# Binding an HPt domain-containing protein

The target is a bacterial HPt domain-containing protein.

Target sequence: MSQEKIIVTIDKDLEDLIPGFLSNRNKEIALLQRAHAAGDFPTMQSIGHSLKGVGGGYGFDRMSELGAEIETAAKCRMIDHLKELIESYSDYLARVEIRYA

Starting minibinder sequence: SLFRKFQKLLFKIQKLGKKGDKKIVEEQLKEVILQIKEVGLDEEDVEELKSEIYEIAEELGIDDEDLKEKIDKL

Computed backbone of the complex, before any changes:
Amino acid sequence: MSQEKIIVTIDKDLEDLIPGFLSNRNKEIALLQRAHAAGDFPTMQSIGHSLKGVGGGYGFDRMSELGAEIETAAKCRMIDHLKELIESYSDYLARVEIRYA
Amino acid sequence: SLFRKFQKLLFKIQKLGKKGDKKIVEEQLKEVILQIKEVGLDEEDVEELKSEIYEIAEELGIDDEDLKEKIDKL
């Protein structure tokens, strides 16, 4: 299935670190999905907090925004909204195309 | 070299941390630690990066026990 790509421009100095970074983020999607199915809000809150931080540090602004939304929604136990946010994050990662500058 | 790229990333994190939320810096440092372990640098390079991470945490007043444990296991 072809999807419209989301272009993310990243500092060239980070180029060699990005594949591992993204691999780690993809592993977290399964964790988020399991935590959501179990109603494990503390786990979703923790992962959201982590995404907020690491997204900003590596230059993935939309990732950081989604992390903050997940963290807040988990604090408020907004189970249906969390499902939407997790799907949005999964879609984001599937669509990201990295440009180095 | 990957060692120098990690040093540049740590410097960026340190500068941003002086302006910002220390709890965010904690998560950034944890990710750097994870990546260092995944790459498999020489022991000398790992020890140097470990020292630099300790210095950043101390400078910024970060006292998160989970972070300290992760640094120690590096």

All structures and outcomes here come from computer prediction, and none is measured in an assay.

## Helix 1 and the target's acidic patch

Problem: Should the binder mutation K12→E be considered a gain-of-binding variant?

Solution: No, it is predicted to lose binding, so the starting design remains the current lead. K12 only grazes the target's L14 and G57, while E12 makes no lasting contact, and binder Q35 slips off target F21. A negative charge may be unwelcome near the target's D11 and D13.

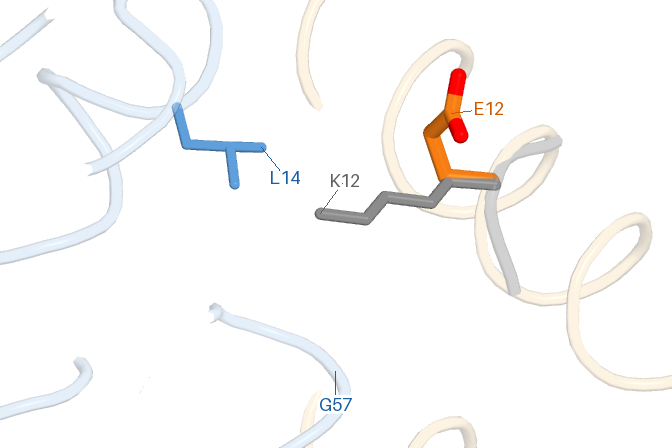
K12→E near target L14 and G57, with the old side chain gray, the new one orange and target residues blue. Only one of the repeated predictions is pictured each time, with dashes for its possible hydrogen bonds; some don't hold up in repeat predictions, and the text doesn't count them.

Problem: What would you expect from L2→F with K5→A?

Solution: Expect much stronger binding; this becomes the current lead. F2 rests on target D16, as L2 did. A5 gives up the lysine's packing on target D13 and D16 and its salt bridge with D16, and lies against L17 instead. Binder S1 gains a backbone hydrogen bond to D16, and binder K8 reaches target D11 and L14. A smaller residue at position 5 may let the helix settle closer, though this step cannot separate the mutations.

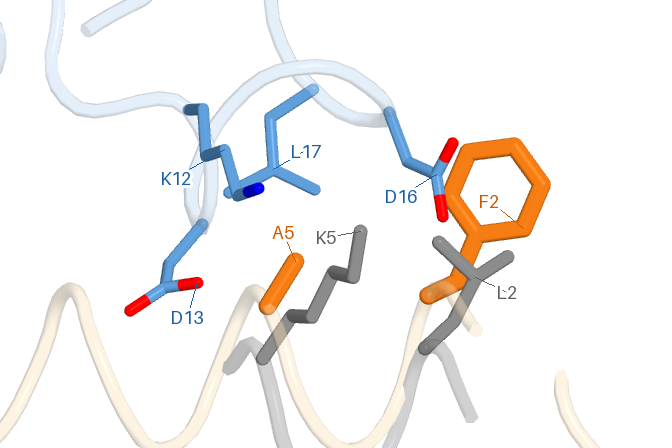
K5→A and L2→F with target K12, D13, D16 and L17.

## The end of helix 2

Problem: Is complex formation favoured or disfavoured by E38→Q?

Solution: Favoured, in the prediction, and Q38 joins the current lead. Both side chains hydrogen-bond to target N24, so the contacts do not explain the gain. Removing a negative charge while keeping a polar group may be what helps.

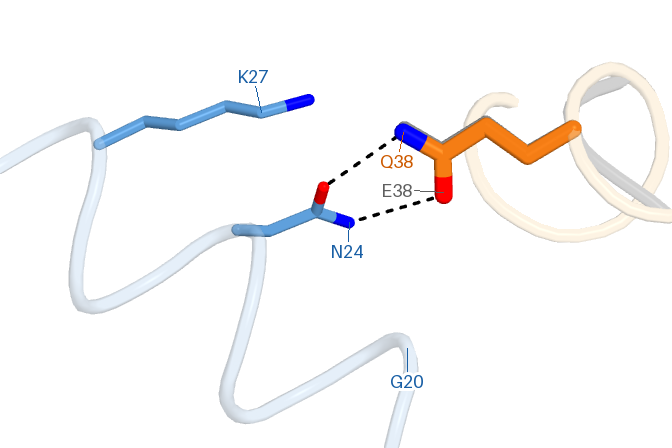
E38→Q with target G20, N24 and K27.

## The hydrophobic face and its rim

Problem: Is F2→W with L9→E an upgrade?

Solution: No, it is a large predicted downgrade, and the binder can no longer be placed reliably on the target. In the current lead, F2 touches target D16 and L9 nestles among L14, L17 and Y58. Burying a charge in that hydrophobic patch is the likelier cause, but the tryptophan may contribute.

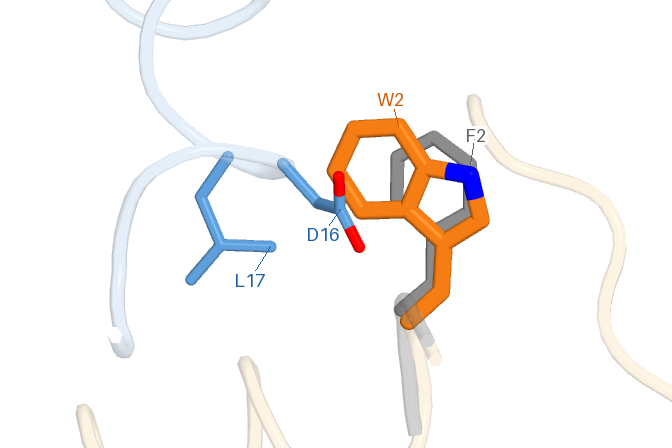
F2→W near target D16 and L17, with the variant laid onto the earlier design's pose.

Problem: How does a variant with K8→R, L16→R, I24→M and Q28→V fare against the current lead?

Solution: It fares better in the model, and all four mutations are carried forward. R8 still lies against target D13 and L14, but its salt bridge goes to D11 instead of D13. R16 hydrogen-bonds to the backbone of target G56, where L16 had no steady partner. M24 shifts from target K52 and G53 to G53 and G57, while V28 gives up a hydrogen bond to G53's backbone and only brushes the surface.

Binder E27 also gains contact with target G53, and binder Q35 stops packing on Y58. Glycines leave a flat surface that may suit nonpolar side chains, but no single mutation can take the credit.

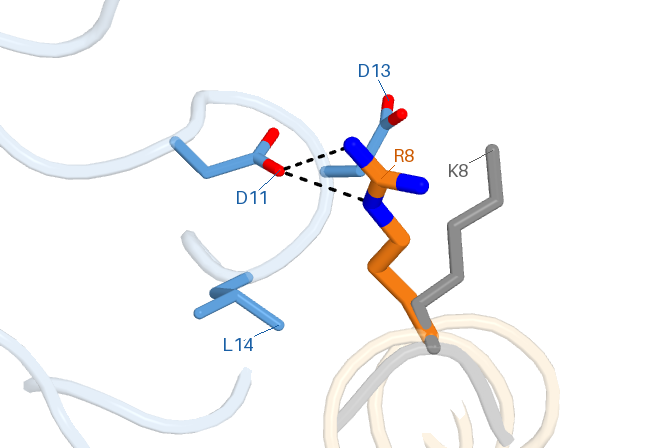
K8→R with target D11, D13 and L14.

Problem: After R8→K, F11→R, R16→I and E65→K, does binding go down?

Solution: No, predicted binding stays about level, and the current lead is kept. K8 pairs with target D13 and loses D11 and L14. I16 drops the hydrogen bond to target G56, which binder M24 now touches. Binder positions 11 and 65 make no steady contact before or after. Unless opposing effects cancel, neither arginine seems essential.

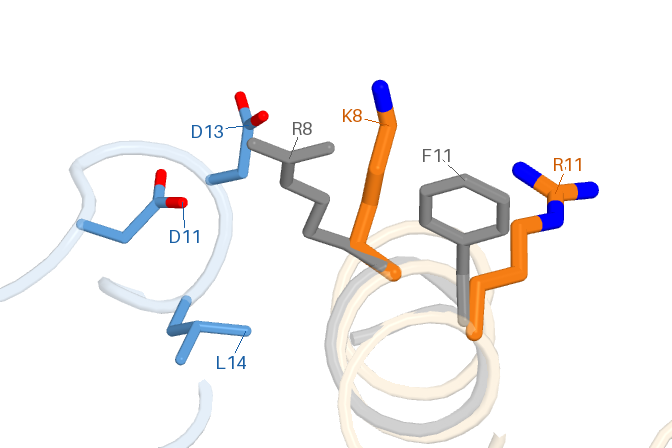
R8→K and F11→R with target D11, D13 and L14.

## The edges of helix 1

Problem: Should F2→Y be considered a gain-of-binding variant?

Solution: No, it is predicted to be neutral and is not kept. Tyrosine leans on target D16 just as phenylalanine does, and its hydroxyl adds no new contact.

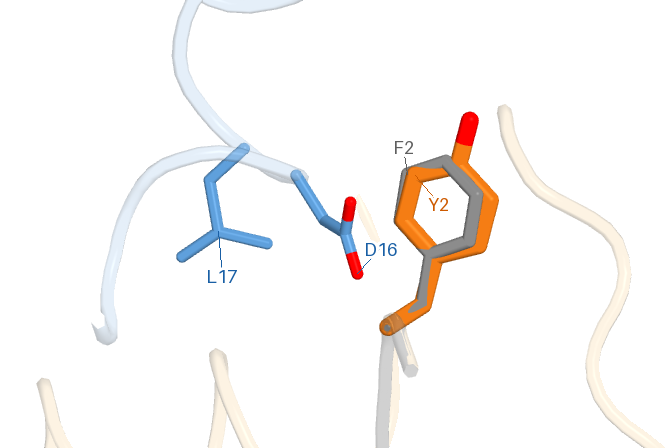
F2→Y with target D16 and L17.

Problem: What would you expect from S1→A?

Solution: Expect roughly unchanged binding, so S1 stays. The hydrogen bond to target D16 uses the binder's backbone, which alanine supplies equally well.

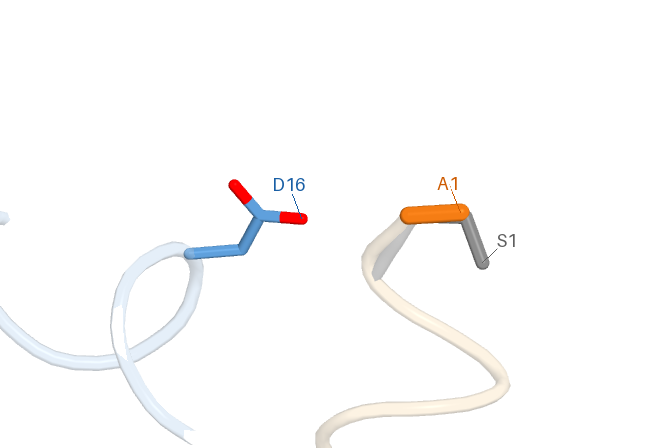
S1→A with target D16.

Problem: Is complex formation favoured or disfavoured by R8→H?

Solution: Neither, by prediction, and R8 stays. Histidine replaces the salt bridge to target D11 with a hydrogen bond and still lies against D13 and L14. A polar partner appears sufficient here, even without a full positive charge.

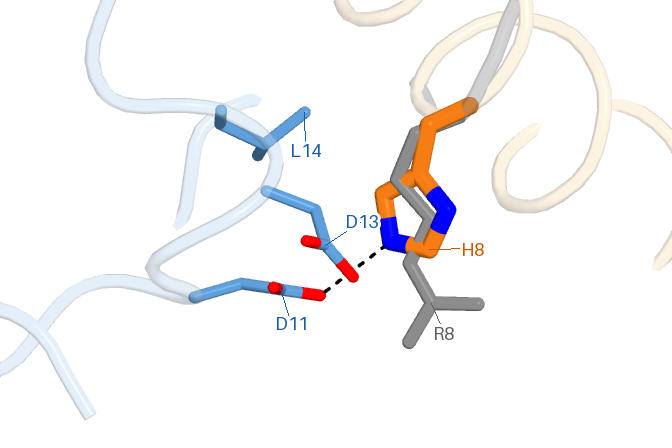
R8→H with target D11, D13 and L14.

Problem: Is F2→K an upgrade?

Solution: No, it is more of a predicted sidegrade and is not kept. K2 only skims target D16 and L17, and binder R8 loses touch with L14. The ring thus seems dispensable, which hints that K5→A mattered more in the earlier paired step.

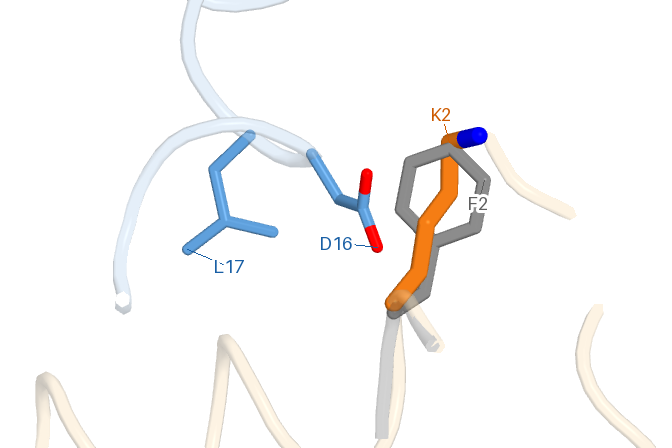
F2→K with target D16 and L17.

Problem: How does the R16→Q variant fare against the current lead?

Solution: It fares about equally in the model, so R16 stays. Glutamine loses the hydrogen bond to target G56's backbone and merely grazes G57. As the isoleucine variant also suggests, that bond seems to add little.

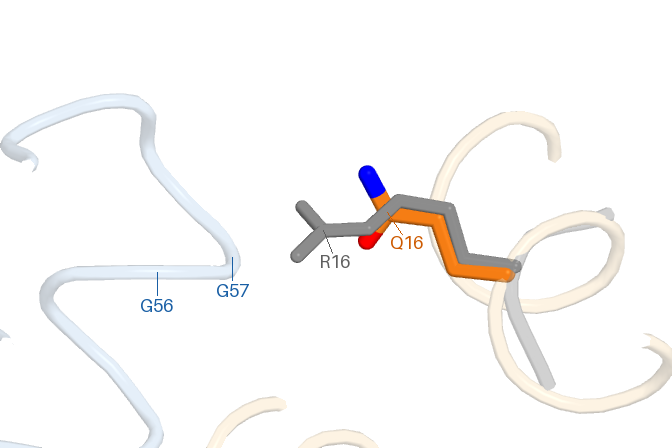
R16→Q with target G56 and G57.

## Contacts around target F21 and Y58

Problem: After K12→Y and Q35→I, does binding go down?

Solution: Yes, predicted binding goes down, and the current lead stands. K12, which by now forms a salt bridge with target D11, gives way to a tyrosine that hydrogen-bonds to D11 and rests against it. I35 still touches target F21 but cannot make glutamine's hydrogen bonds to Y58 and the backbone of L17. Either loss could account for the decline.

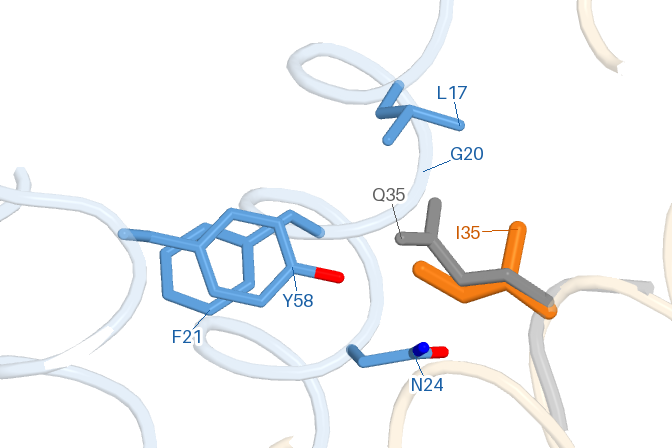
Q35→I with target L17, G20, F21, N24 and Y58.

Problem: Should the combination F2→D, F6→W, L9→V and E31→F be considered a gain-of-binding variant?

Solution: No, it is predicted to lose a great deal of binding and is discarded. The binder docks differently: D2 leaves target D16, W6 stays on L17, and the shorter V9 keeps L17 but loses L14 and Y58. E31 had lain against target F21, V54 and Y58, with a hydrogen bond to N24 and a salt bridge to R25. F31 instead meets L14, I18 and Y58. Losing that polar anchor could explain the shift, though the other mutations may share the blame.

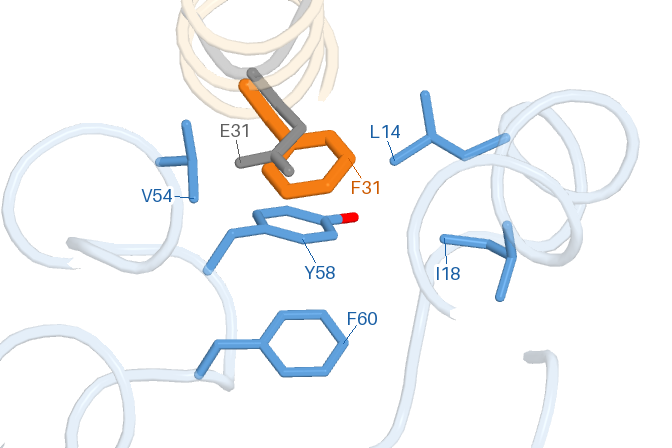
E31→F with target L14, I18, V54, Y58 and F60, with the old binder laid onto the new pose.

Problem: What would you expect from E31→I with Q38→R?

Solution: Expect much weaker binding; no dependable binding arrangement emerges, and the pair is dropped. Isoleucine cannot reproduce E31's polar links to target N24 and R25. R38 replaces another partner of N24 and may bring positive charge near target R25 and K27. This again points to E31 as an anchor, without isolating it.

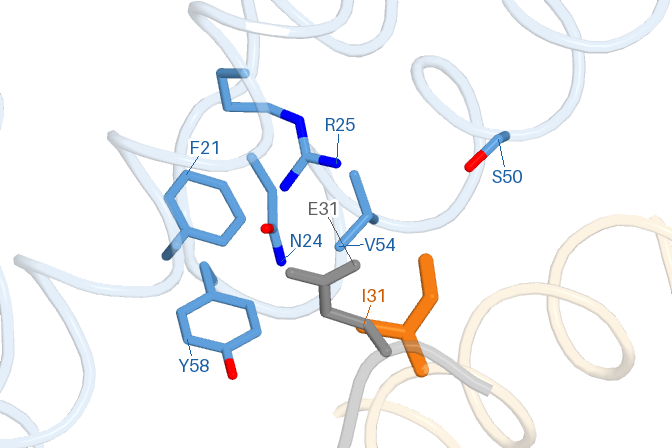
E31→I with target F21, N24, R25, S50, V54 and Y58.

## Side-chain size and charge on both helices

Problem: Is complex formation favoured or disfavoured by F2→D with V28→W?

Solution: Strongly disfavoured in the prediction, so neither is kept. D2 puts a negative charge beside target D16, and binder S1 loses its hydrogen bond there. W28 presses on target G57 and Y58, which valine only brushed. Binder E31 comes off Y58 and R8 off L14, although binder K12 gains a salt bridge with target D13. Repulsion and crowding are both plausible causes.

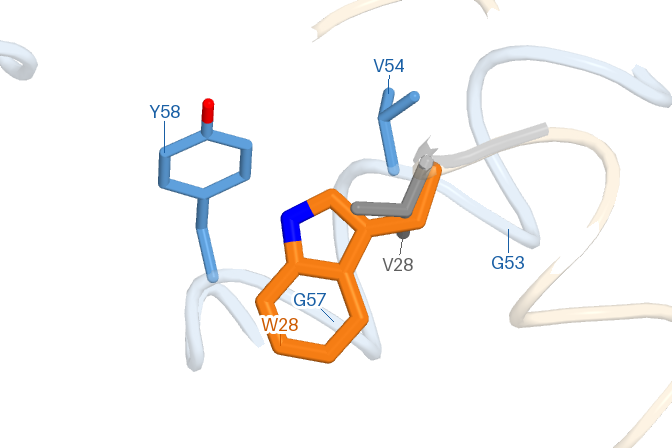
V28→W with target G53, V54, G57 and Y58.

Problem: Is F2→Y with A5→S an upgrade?

Solution: No, it is a predicted sidegrade, and the current lead is unchanged. Y2 stays against target D16 and adds a backbone hydrogen bond to it. S5 keeps the contact with target L17 and hydrogen-bonds to D13's backbone. Serine seems small enough to fit, but the added bonds may do little more than replace bonds to water.

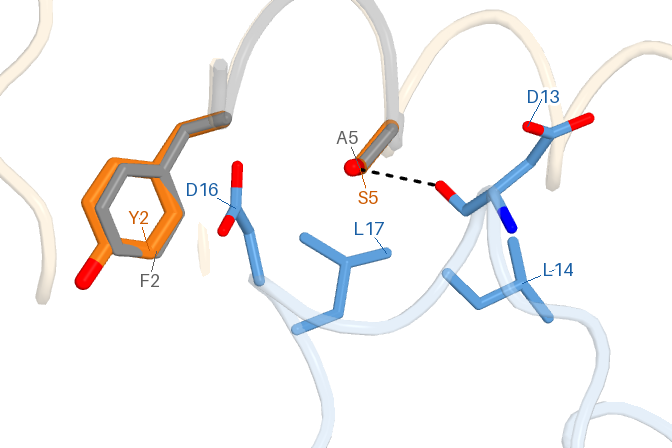
A5→S and F2→Y with target D13, L14, D16 and L17.

Problem: How does the V32→F variant fare against the current lead?

Solution: It fares worse in the model, so V32 stays. Valine scarcely reaches target Y58, whereas phenylalanine packs against it. The added contact does not explain the loss; the ring may simply be too bulky for a comfortable fit.

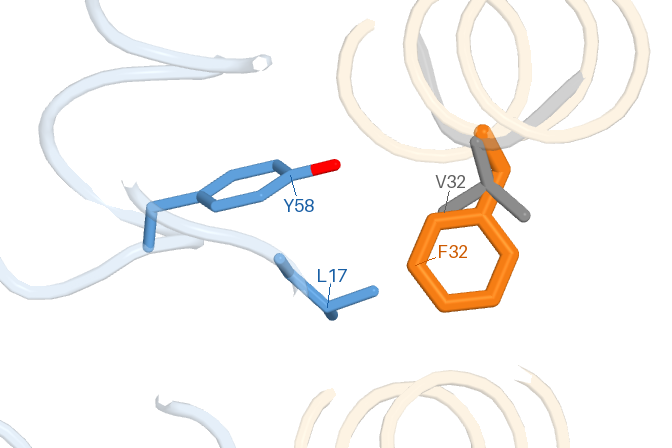
V32→F with target L17 and Y58.

Problem: After A5→I and R16→Y, does binding go down?

Solution: Yes, predicted binding goes down, and both are rejected. I5 touches target D16 as well as L17, while Y16 loses the bond to G56. Binder F2 gains target L17 and M24 gains G56, but binder S1, R8 and L9 lose their contacts with D16, L14 and L17, respectively. Since position 16 tolerates other replacements, the larger I5 wedging the helix away is the likelier cause.

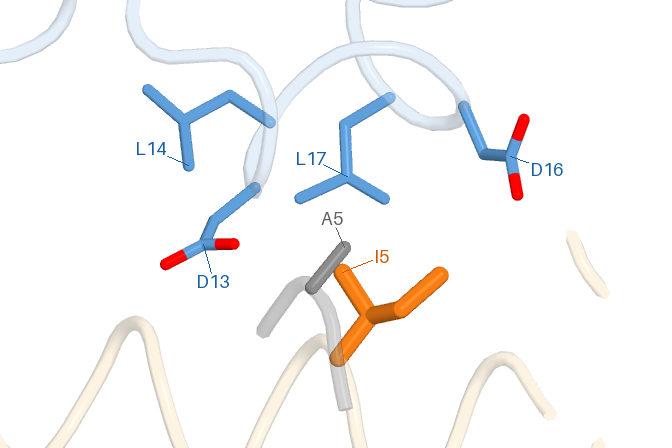
A5→I with target D13, L14, D16 and L17.

## What the target asks of a binder

The best design carries L2→F, K5→A, K8→R, L16→R, I24→M, Q28→V and E38→Q. It is predicted to bind far better than the starting design, with a confidently modelled interface.

Final sequence: SFFRAFQRLLFKIQKRGKKGDKKMVEEVLKEVILQIKQVGLDEEDVEELKSEIYEIAEELGIDDEDLKEKIDKL

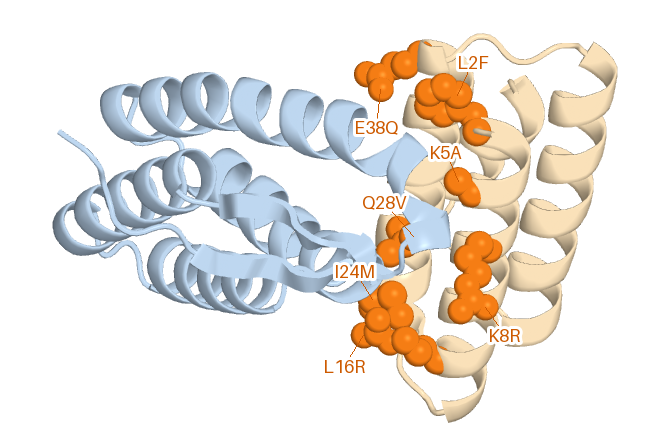
The final complex, with the target pale blue, the binder pale orange and side chains that differ from the start as orange spheres.

On helix 1, the predictions favor hydrophobic F6 on target L17, L9 among L14, L17 and Y58, and a small alanine or serine at position 5. Facing target D11, they favor lysine at binder position 12 and a basic or hydrogen-bonding residue at 8. Binder positions 1, 2 and 16 allow some variety.

On helix 2, they favor E31 reaching target N24 and R25, Q35 bonding to Y58 and the L17 backbone, and neutral glutamine at 38 beside N24. Binder M24 and V28 appear to suit the flat surface around target G53 and G57.

The predictions argue against glutamate at binder position 12 and phenylalanine at 32. With less certainty, because these mutations come in combinations, they also argue against acidic residues at 2 or 9, bulk at 5 or 28, and hydrophobic replacements for E31 or Q35.